# Editing a minibinder against Hfq

The target is the RNA-binding protein Hfq from Bacillota.

Target sequence: MKNAVLNLQDLFLNQARKEKKAVFIYLVNGVKVKGTVKGFDSYVILLEGEDKKQSLIYKHAVSTVQPVDNISIIY

Starting binder: MSRISRRQLEEALDELLREIEEGDLTDEERLYNAFWIATIMMQILSPRERRRKFRRLSRVVIRNAERRRRREYRRLLERVLRRFDEQS

Structure prediction before any mutation:
């Protein structure tokens, strides 16, 4: 994959983490998970739900990520 | 700094689209890239434009996929399109 793809993914996830705003993560199997991004690396996203329970989500299982509210990645 | 301009996002989007259309990618890589492109499209494109562009992208991903995987890929990509409509 090109550096531009990796940069945008990281920018999006990092901004979501910094803003502490909720996202919906849609999985390829049709499941939708809501929570805040607590961290991520090249392979996984750490998501914390409203119940404070944390889930590790493999990036290859993710279809799309939709912010619940706007995330400020554009200036 | 982690912030980027709309122009930079649009340029990155165009590069991703070209890579899927022209690149030497596996079926899974094309699908994975298409999913991240959809996430970016929701951020920067109007509902009508993102739907139009993603339909084009979906056709490319499906055409390049092995025949046995096309039904599943079509189903997954159509699910993304429905999400676009829910967000408009």
């Amino acid at each position: 994959m090109k550096n531009a793809v990796l940069n945008l993914q990281d920018l999006f996830l990092n901004q979501a983490r910094k803003e502490k705003k909720a996202v919906f993560i849609y999985l390829v199997n049709g499941v939708k998970v809501k929570g805040t991004v607590k961290g991520f690396d090249s392979y996984v996203i750490l998501l914390e739900g409203e119940d404070k329970k944390q889930s590790l989500i493999y990036k290859h299982a993710v279809s799309t990520v939709q912010p619940v509210d706007n995330i400020s990645i554009i200036y | 700094m982690s912030r980027i301009s709309r122009r930079q996002l649009e340029e990155a989007l165009d590069e991703l689209l070209r890579e899927i259309e022209e690149g030497d990618l596996t079926d899974e890589e094309r699908l994975y890239n298409a999913f991240w492109i959809a996430t970016i499209m929701m951020q920067i494109l109007s509902p009508r434009e993102r739907r139009r562009k993603f339909r084009r992208l979906s056709r490319v991903v499906i055409r390049n996929a092995e025949r046995r995987r096309r039904r599943e890929y079509r189903r997954l990509l159509e699910r993304v399109l429905r999400r676009f409509d829910e967000q408009s």

Every structure here is a prediction, and every gain, loss or tie is computed rather than measured.

## Trial 1

Q: What does I4L/E19D do to the starting design?

A: It ranks worse. The binder's loop residue I4 changes only its branching, while E19 in helix 1 keeps its charge on a shorter side chain. Neither design can be placed reliably on Hfq, so contacts cannot explain the drop. The starting design remains the current lead.

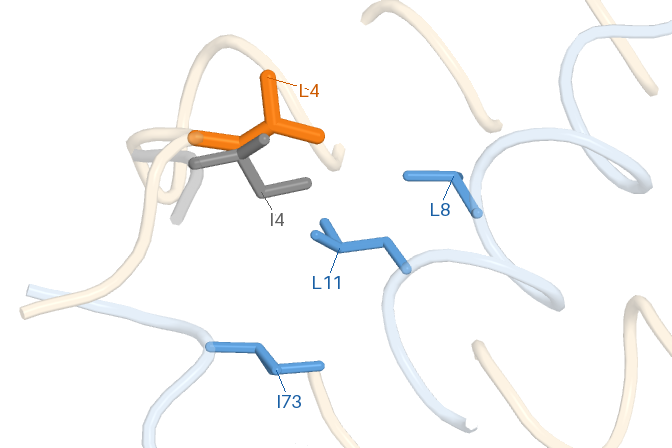
I4L near target L8, L11 and I73, with the old side chain in gray, the new one in orange and target residues in blue. Only one of the repeated predictions is pictured each time, with dashes for its possible hydrogen bonds; a bond that most other predictions lack is treated as absent in the text.

## Trial 2

Q: How does I4A/A12I compare?

A: This pair scores below the starting design and is dropped. It takes hydrophobic bulk out of the binder's opening loop and adds some to helix 1. With the binding position still uncertain, neither edit can be singled out.

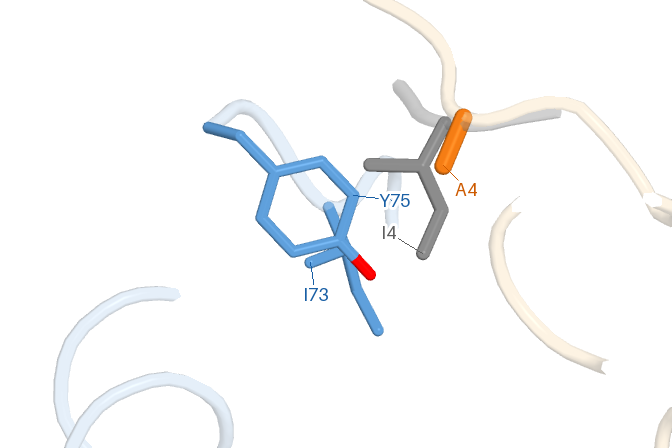
I4A near target I73 and Y75, with the old binder overlaid on the new pose.

## Trial 3

Q: What happens with N33L/R83W?

A: Computed binding goes down. A polar amide in the binder's helix 2 becomes leucine, and a positive charge in helix 4 becomes a large aromatic ring. The added hydrophobic surface brings no dependable pose, and the starting design stays.

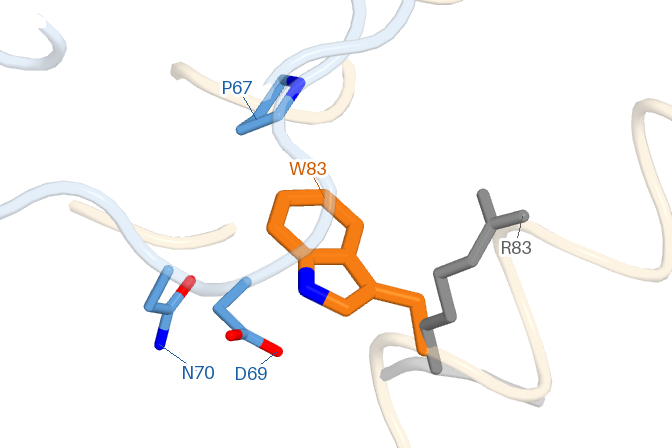
R83W near target P67, D69 and N70, with the old binder overlaid on the new pose.

## Trial 4

Q: Where does M1S/Y32T rank?

A: About level with the starting design, which is kept. The binder's first residue and a tyrosine in helix 2 both give way to small hydroxyl-bearing side chains, and its placement on Hfq remains unresolved.

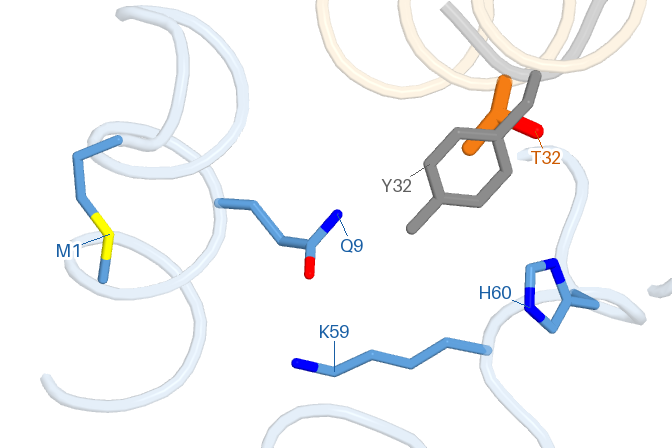
Y32T with target M1, Q9, K59 and H60.

## Trial 5

Q: What comes of L16Q/Y32E?

A: It ranks better and becomes the current lead. The binder now has a credible pose, with Q16 in helix 1 resting against target L8 and E32 in helix 2 against target H60.

Glutamine can lay its methylene groups along a leucine while leaving its amide in water, and glutamate may suit the polar histidine. Since Y32T with M1S made little difference, simply removing the tyrosine seems insufficient. Either new residue could be responsible for the gain.

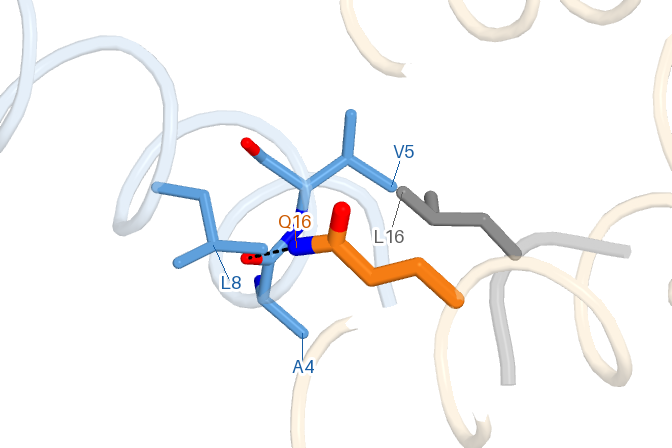
L16Q beside target A4, V5 and L8.

## Trial 6

Q: How does S2G/Q43N/L77F fare against the current lead?

A: The modelled interface improves, and all three edits carry forward. In the binder's helix 2, N43 keeps glutamine's contacts with target F12 and P67, but its hydrogen bond goes to the backbone of target V65 instead of I71. The shorter amide may fit better beside that strand.

Binder G2 only grazes target L11, as serine did, and position 77 in helix 4 has no lasting contact either way. Binder L9 also lets go of target I73. Q43N makes the most visible change, but its contribution is not isolated.

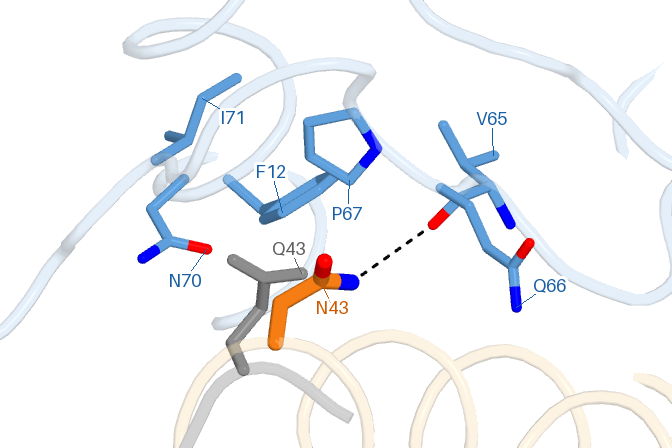
Q43N among target F12, V65, Q66, P67, N70 and I71.

## Trial 7

Q: What is the effect of N33D/F35L, both in helix 2?

A: Computed binding falls sharply, and the pair is discarded. In the current lead, binder F35 lies against target V28 and S63, while N33 has no consistent partner. The variant no longer has a trustworthy pose. The smaller side chain at 35 or the new negative charge at 33 could be the cause, and this trial cannot separate them.

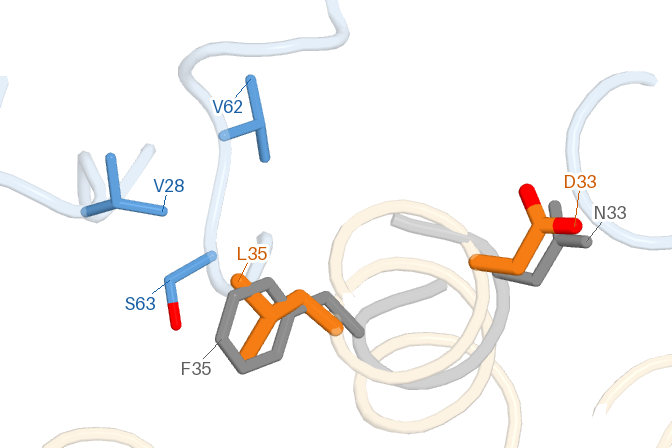
F35L and N33D with target V28, V62 and S63, the variant overlaid on the earlier design's pose.

## Trial 8

Q: What does L13I/L76M change?

A: The variant scores below the current lead and is set aside. Binder L13 in helix 1 sits against target L8, and binder L76 in helix 4 against target V28. Both replacements only skim those partners. In the binder's opening loop, R3 also loses target I73 and I74, and I4 loses its backbone hydrogen bond to target I73.

Both new residues are still hydrophobic, so shape probably matters here: isoleucine branches closer to the backbone, and methionine is slimmer and more flexible.

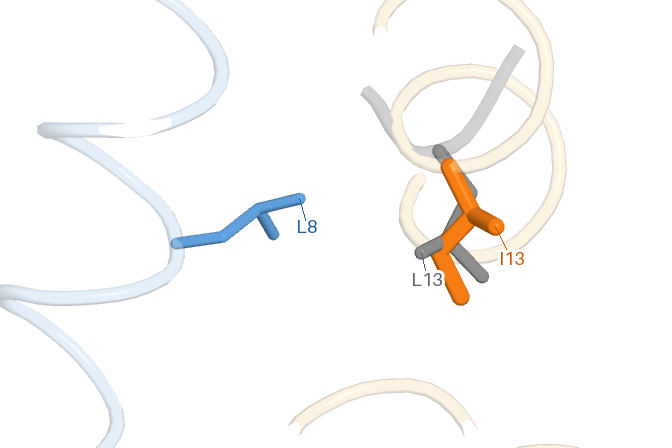
L13I next to target L8.

## Trial 9

Q: How does the binder respond to T39E/I40S?

A: It ranks far worse, so the current lead stands. In helix 2, binder T39 contacts target F12 and V65 and hydrogen-bonds to the V65 backbone, while binder I40 covers target L8 and F12. After the edits, no convincing pose remains.

Glutamate probably brings a charge into a hydrophobic patch, and serine is likely too small and polar to cover it. Either could be enough to upset the fit.

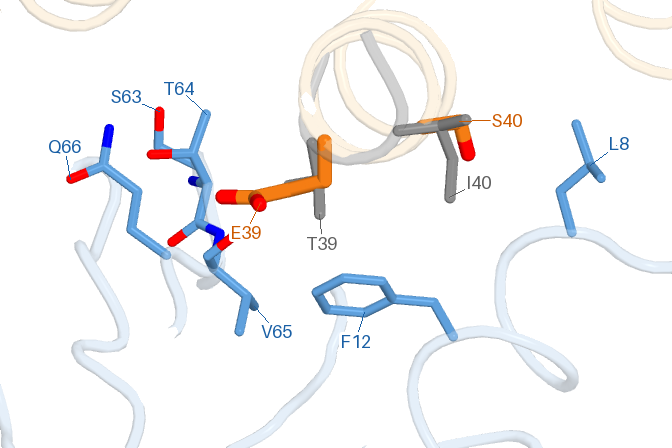
T39E and I40S with target L8, F12 and S63 through Q66, the variant overlaid on the earlier design's pose.

## Trial 10

Q: What about Q8M/F35L?

A: Computed binding rises steeply, making this the current lead. In the binder's helix 1, Q8 only brushed target L6, whereas M8 settles against target L8. Binder L35 keeps target S63 but gives up V28.

Nearby contacts rearrange too. Binder I4 leaves target L6 and gains L8 and F12, binder A12 gains target A4, and binder R3 releases target I73 and I74. Methionine plausibly helps close a hydrophobic cluster around target L8, though the credit belongs to the pair. F35L is evidently tolerable here, which shifts suspicion in trial 7 toward N33D.

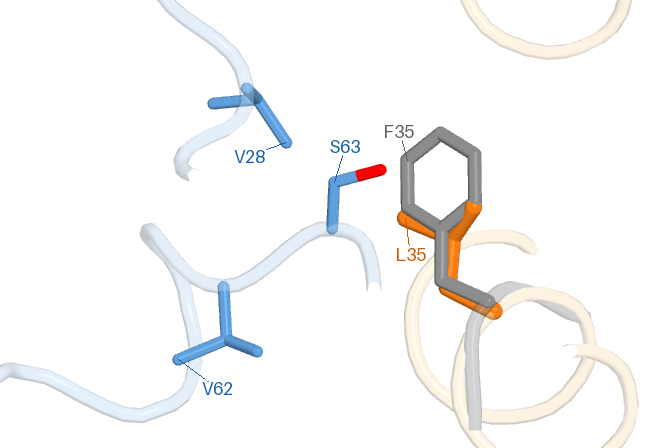
F35L beside target V28, V62 and S63.

## Trial 11

Q: What follows from A12Y/T39V?

A: The modelled interface deteriorates badly, and neither edit is kept. Binder A12 nestles against target A4 and L8, where a tyrosine ring probably has no room. Valine at binder position 39 mimics threonine's shape but lacks the hydroxyl that could bond to the backbone of target V65.

The variant cannot be placed with confidence. Both replacements of T39 so far accompany large losses, although each comes with another plausible cause.

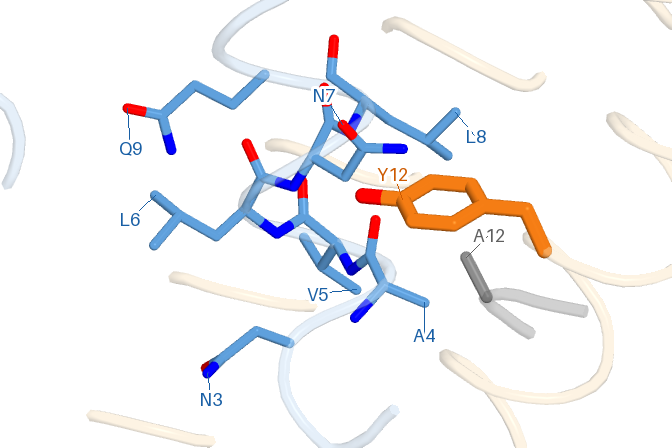
A12Y with target N3 through Q9, the variant overlaid on the earlier design's pose.

## Trial 12

Q: How does L17I/N33D turn out?

A: It scores far below the current lead and is rejected. Binder L17 in helix 1 has no persistent contact with Hfq, while binder N33 now rests on target V5. The variant's position becomes uncertain.

N33D has now appeared in two large losses with different partners, suggesting that a negative charge is poorly tolerated there. An effect of L17I on the binder's own fold remains possible.

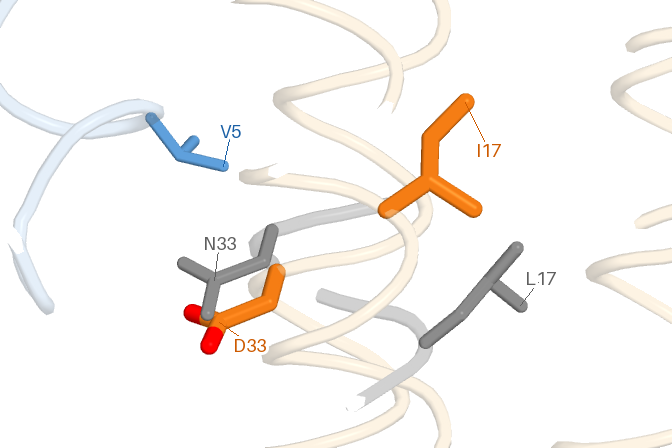
N33D and L17I with target V5, the variant overlaid on the earlier design's pose.

## Trial 13

Q: What do the conservative edits E19D/I37L do?

A: Computed binding drops a long way, leaving the current lead in place. Binder E19 makes only glancing contact with target K2, and binder I37 in helix 2 leans on target V5. The variant has no well-defined pose.

Aspartate has less reach than glutamate and is less favorable in helices, while leucine may meet the valine at a different angle. The contacts do not readily explain so large a loss.

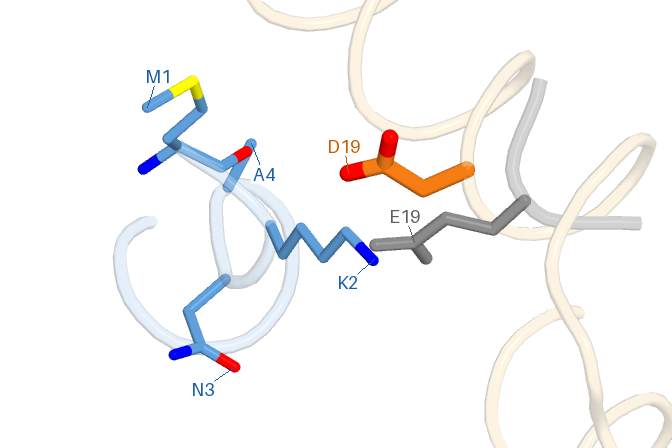
E19D near target M1, K2, N3 and A4, the variant overlaid on the earlier design's pose.

## Trial 14

Q: Where does R3N/E15D land?

A: Far below the current lead, so it is not carried forward. Binder E15 in helix 1 lies along target M1 and K2 and hydrogen-bonds to the backbones of K2 and A4. D15 merely rests against target A4, without those bonds. In the binder's loop, N3 contacts target Y75, replacing arginine's faint contacts with L11 and I73. Binder W36 also loses target I45.

The likeliest reading is that aspartate has the same charge but too little reach to hold Hfq's N-terminus.

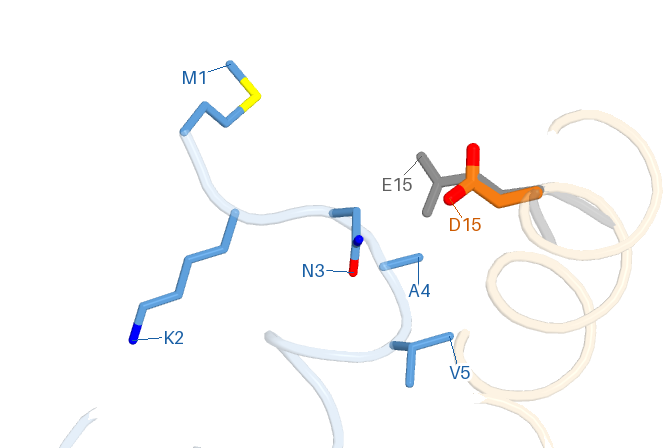
E15D alongside target M1 through V5.

## Trial 15

Q: What is the result of I37L/R55L?

A: The design ranks much worse, and the current lead is unchanged. Binder L37 loses isoleucine's contact with target V5 and only grazes L8. Position 55 in helix 3 makes no regular contact with Hfq before or after.

The pose shifts: binder I4 leaves target L8 and F12, and binder M8 leaves target L8. Binder I4, R6 and L9 pick up target L6, I74 and I73, respectively, apparently without making up the loss. Together with trial 13, this suggests that isoleucine's shape matters at position 37.

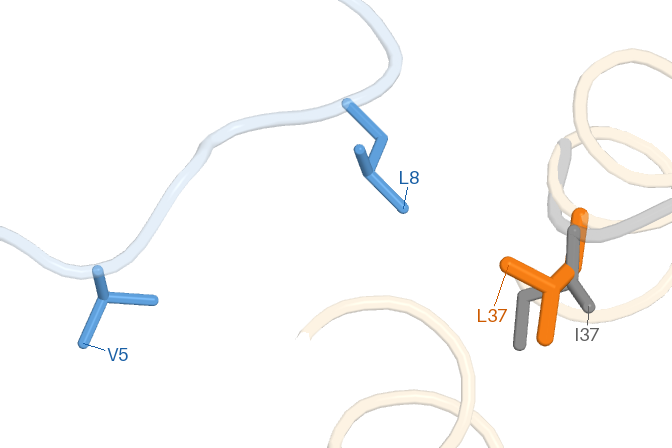
I37L near target V5 and L8.

## Trial 16

Q: How does E15K/I44V perform?

A: The modelled interface deteriorates sharply, and the pair is dropped. Lysine at binder position 15 cannot accept the backbone hydrogen bonds that glutamate makes with target K2 and A4, and it brings positive charge toward K2. Valine shortens binder I44, the helix 2 residue that meets target I74.

No reliable pose survives. Either edit may contribute, but trials 14 and 16 together suggest that position 15 needs both length and a carboxylate.

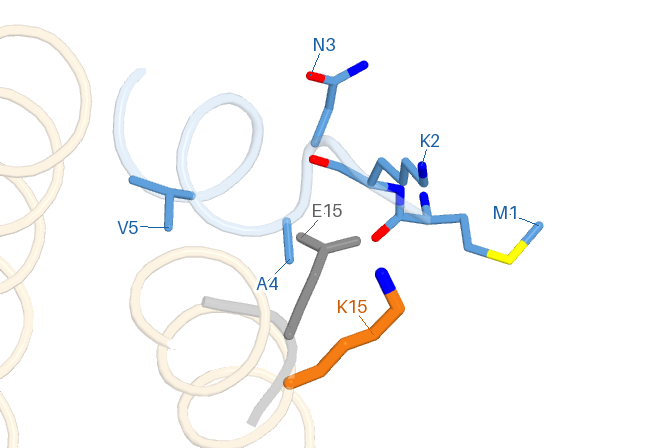
E15K with target M1 through V5, the variant overlaid on the earlier design's pose.

## What Hfq wants from a binder

The best design comes from trial 10 and carries S2G/Q8M/L16Q/Y32E/F35L/Q43N/L77F. It ranks far better than the start and has a confidently predicted interface.

Final binder: MGRISRRMLEEALDEQLREIEEGDLTDEERLENALWIATIMMNILSPRERRRKFRRLSRVVIRNAERRRRREYRRLFERVLRRFDEQS

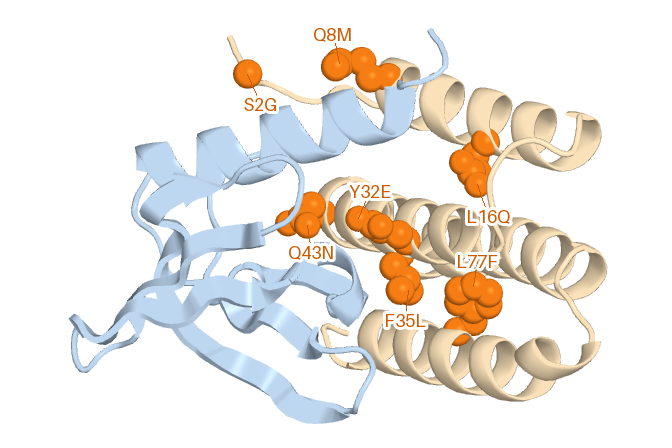
The final complex, with Hfq in pale blue, the binder in pale orange and side chains that differ from the start as orange spheres.

The predictions favor close hydrophobic cover of Hfq's N-terminal helix. Binder I4, M8, A12 and I40 surround target L8, with I4 and I40 also reaching F12, and position 12 probably needs to stay small. Target V5 is met by binder I37 and the neutral N33. Binder W36 spans target Q9, L13, I45 and V65.

They also favor polar groups that reach the target's backbone. Binder E15 bonds to target K2 and A4, and binder T39 to target V65. Binder D24 adds a salt bridge to target K2.

Around Hfq's C-terminal strand and tail, binder L35 meets target S63, M42 meets T64 and Q66, N43 meets P67 and I74, and I44 meets I74. From helix 4, binder L76 and V80 supply hydrophobic contacts to target V28 and T64, respectively. Binder R79 bonds to the backbone of target V28, while R83 lies against target Y26 and bonds to S63 and T64. Several of these positions, including D24, W36, M42, R79 and V80, are never varied, so their roles rest on the model alone.

Because edits always come in groups, the cautions are inferences. The predictions disfavor shortening or reversing the charge of binder E15, adding bulk at 12, placing aspartate at 33, replacing T39 and making 40 small and polar. Even swaps between leucine and isoleucine at binder positions 13 and 37 accompany lower computed binding, so the modelled interface appears to need the particular shape of a side chain as well as its chemistry.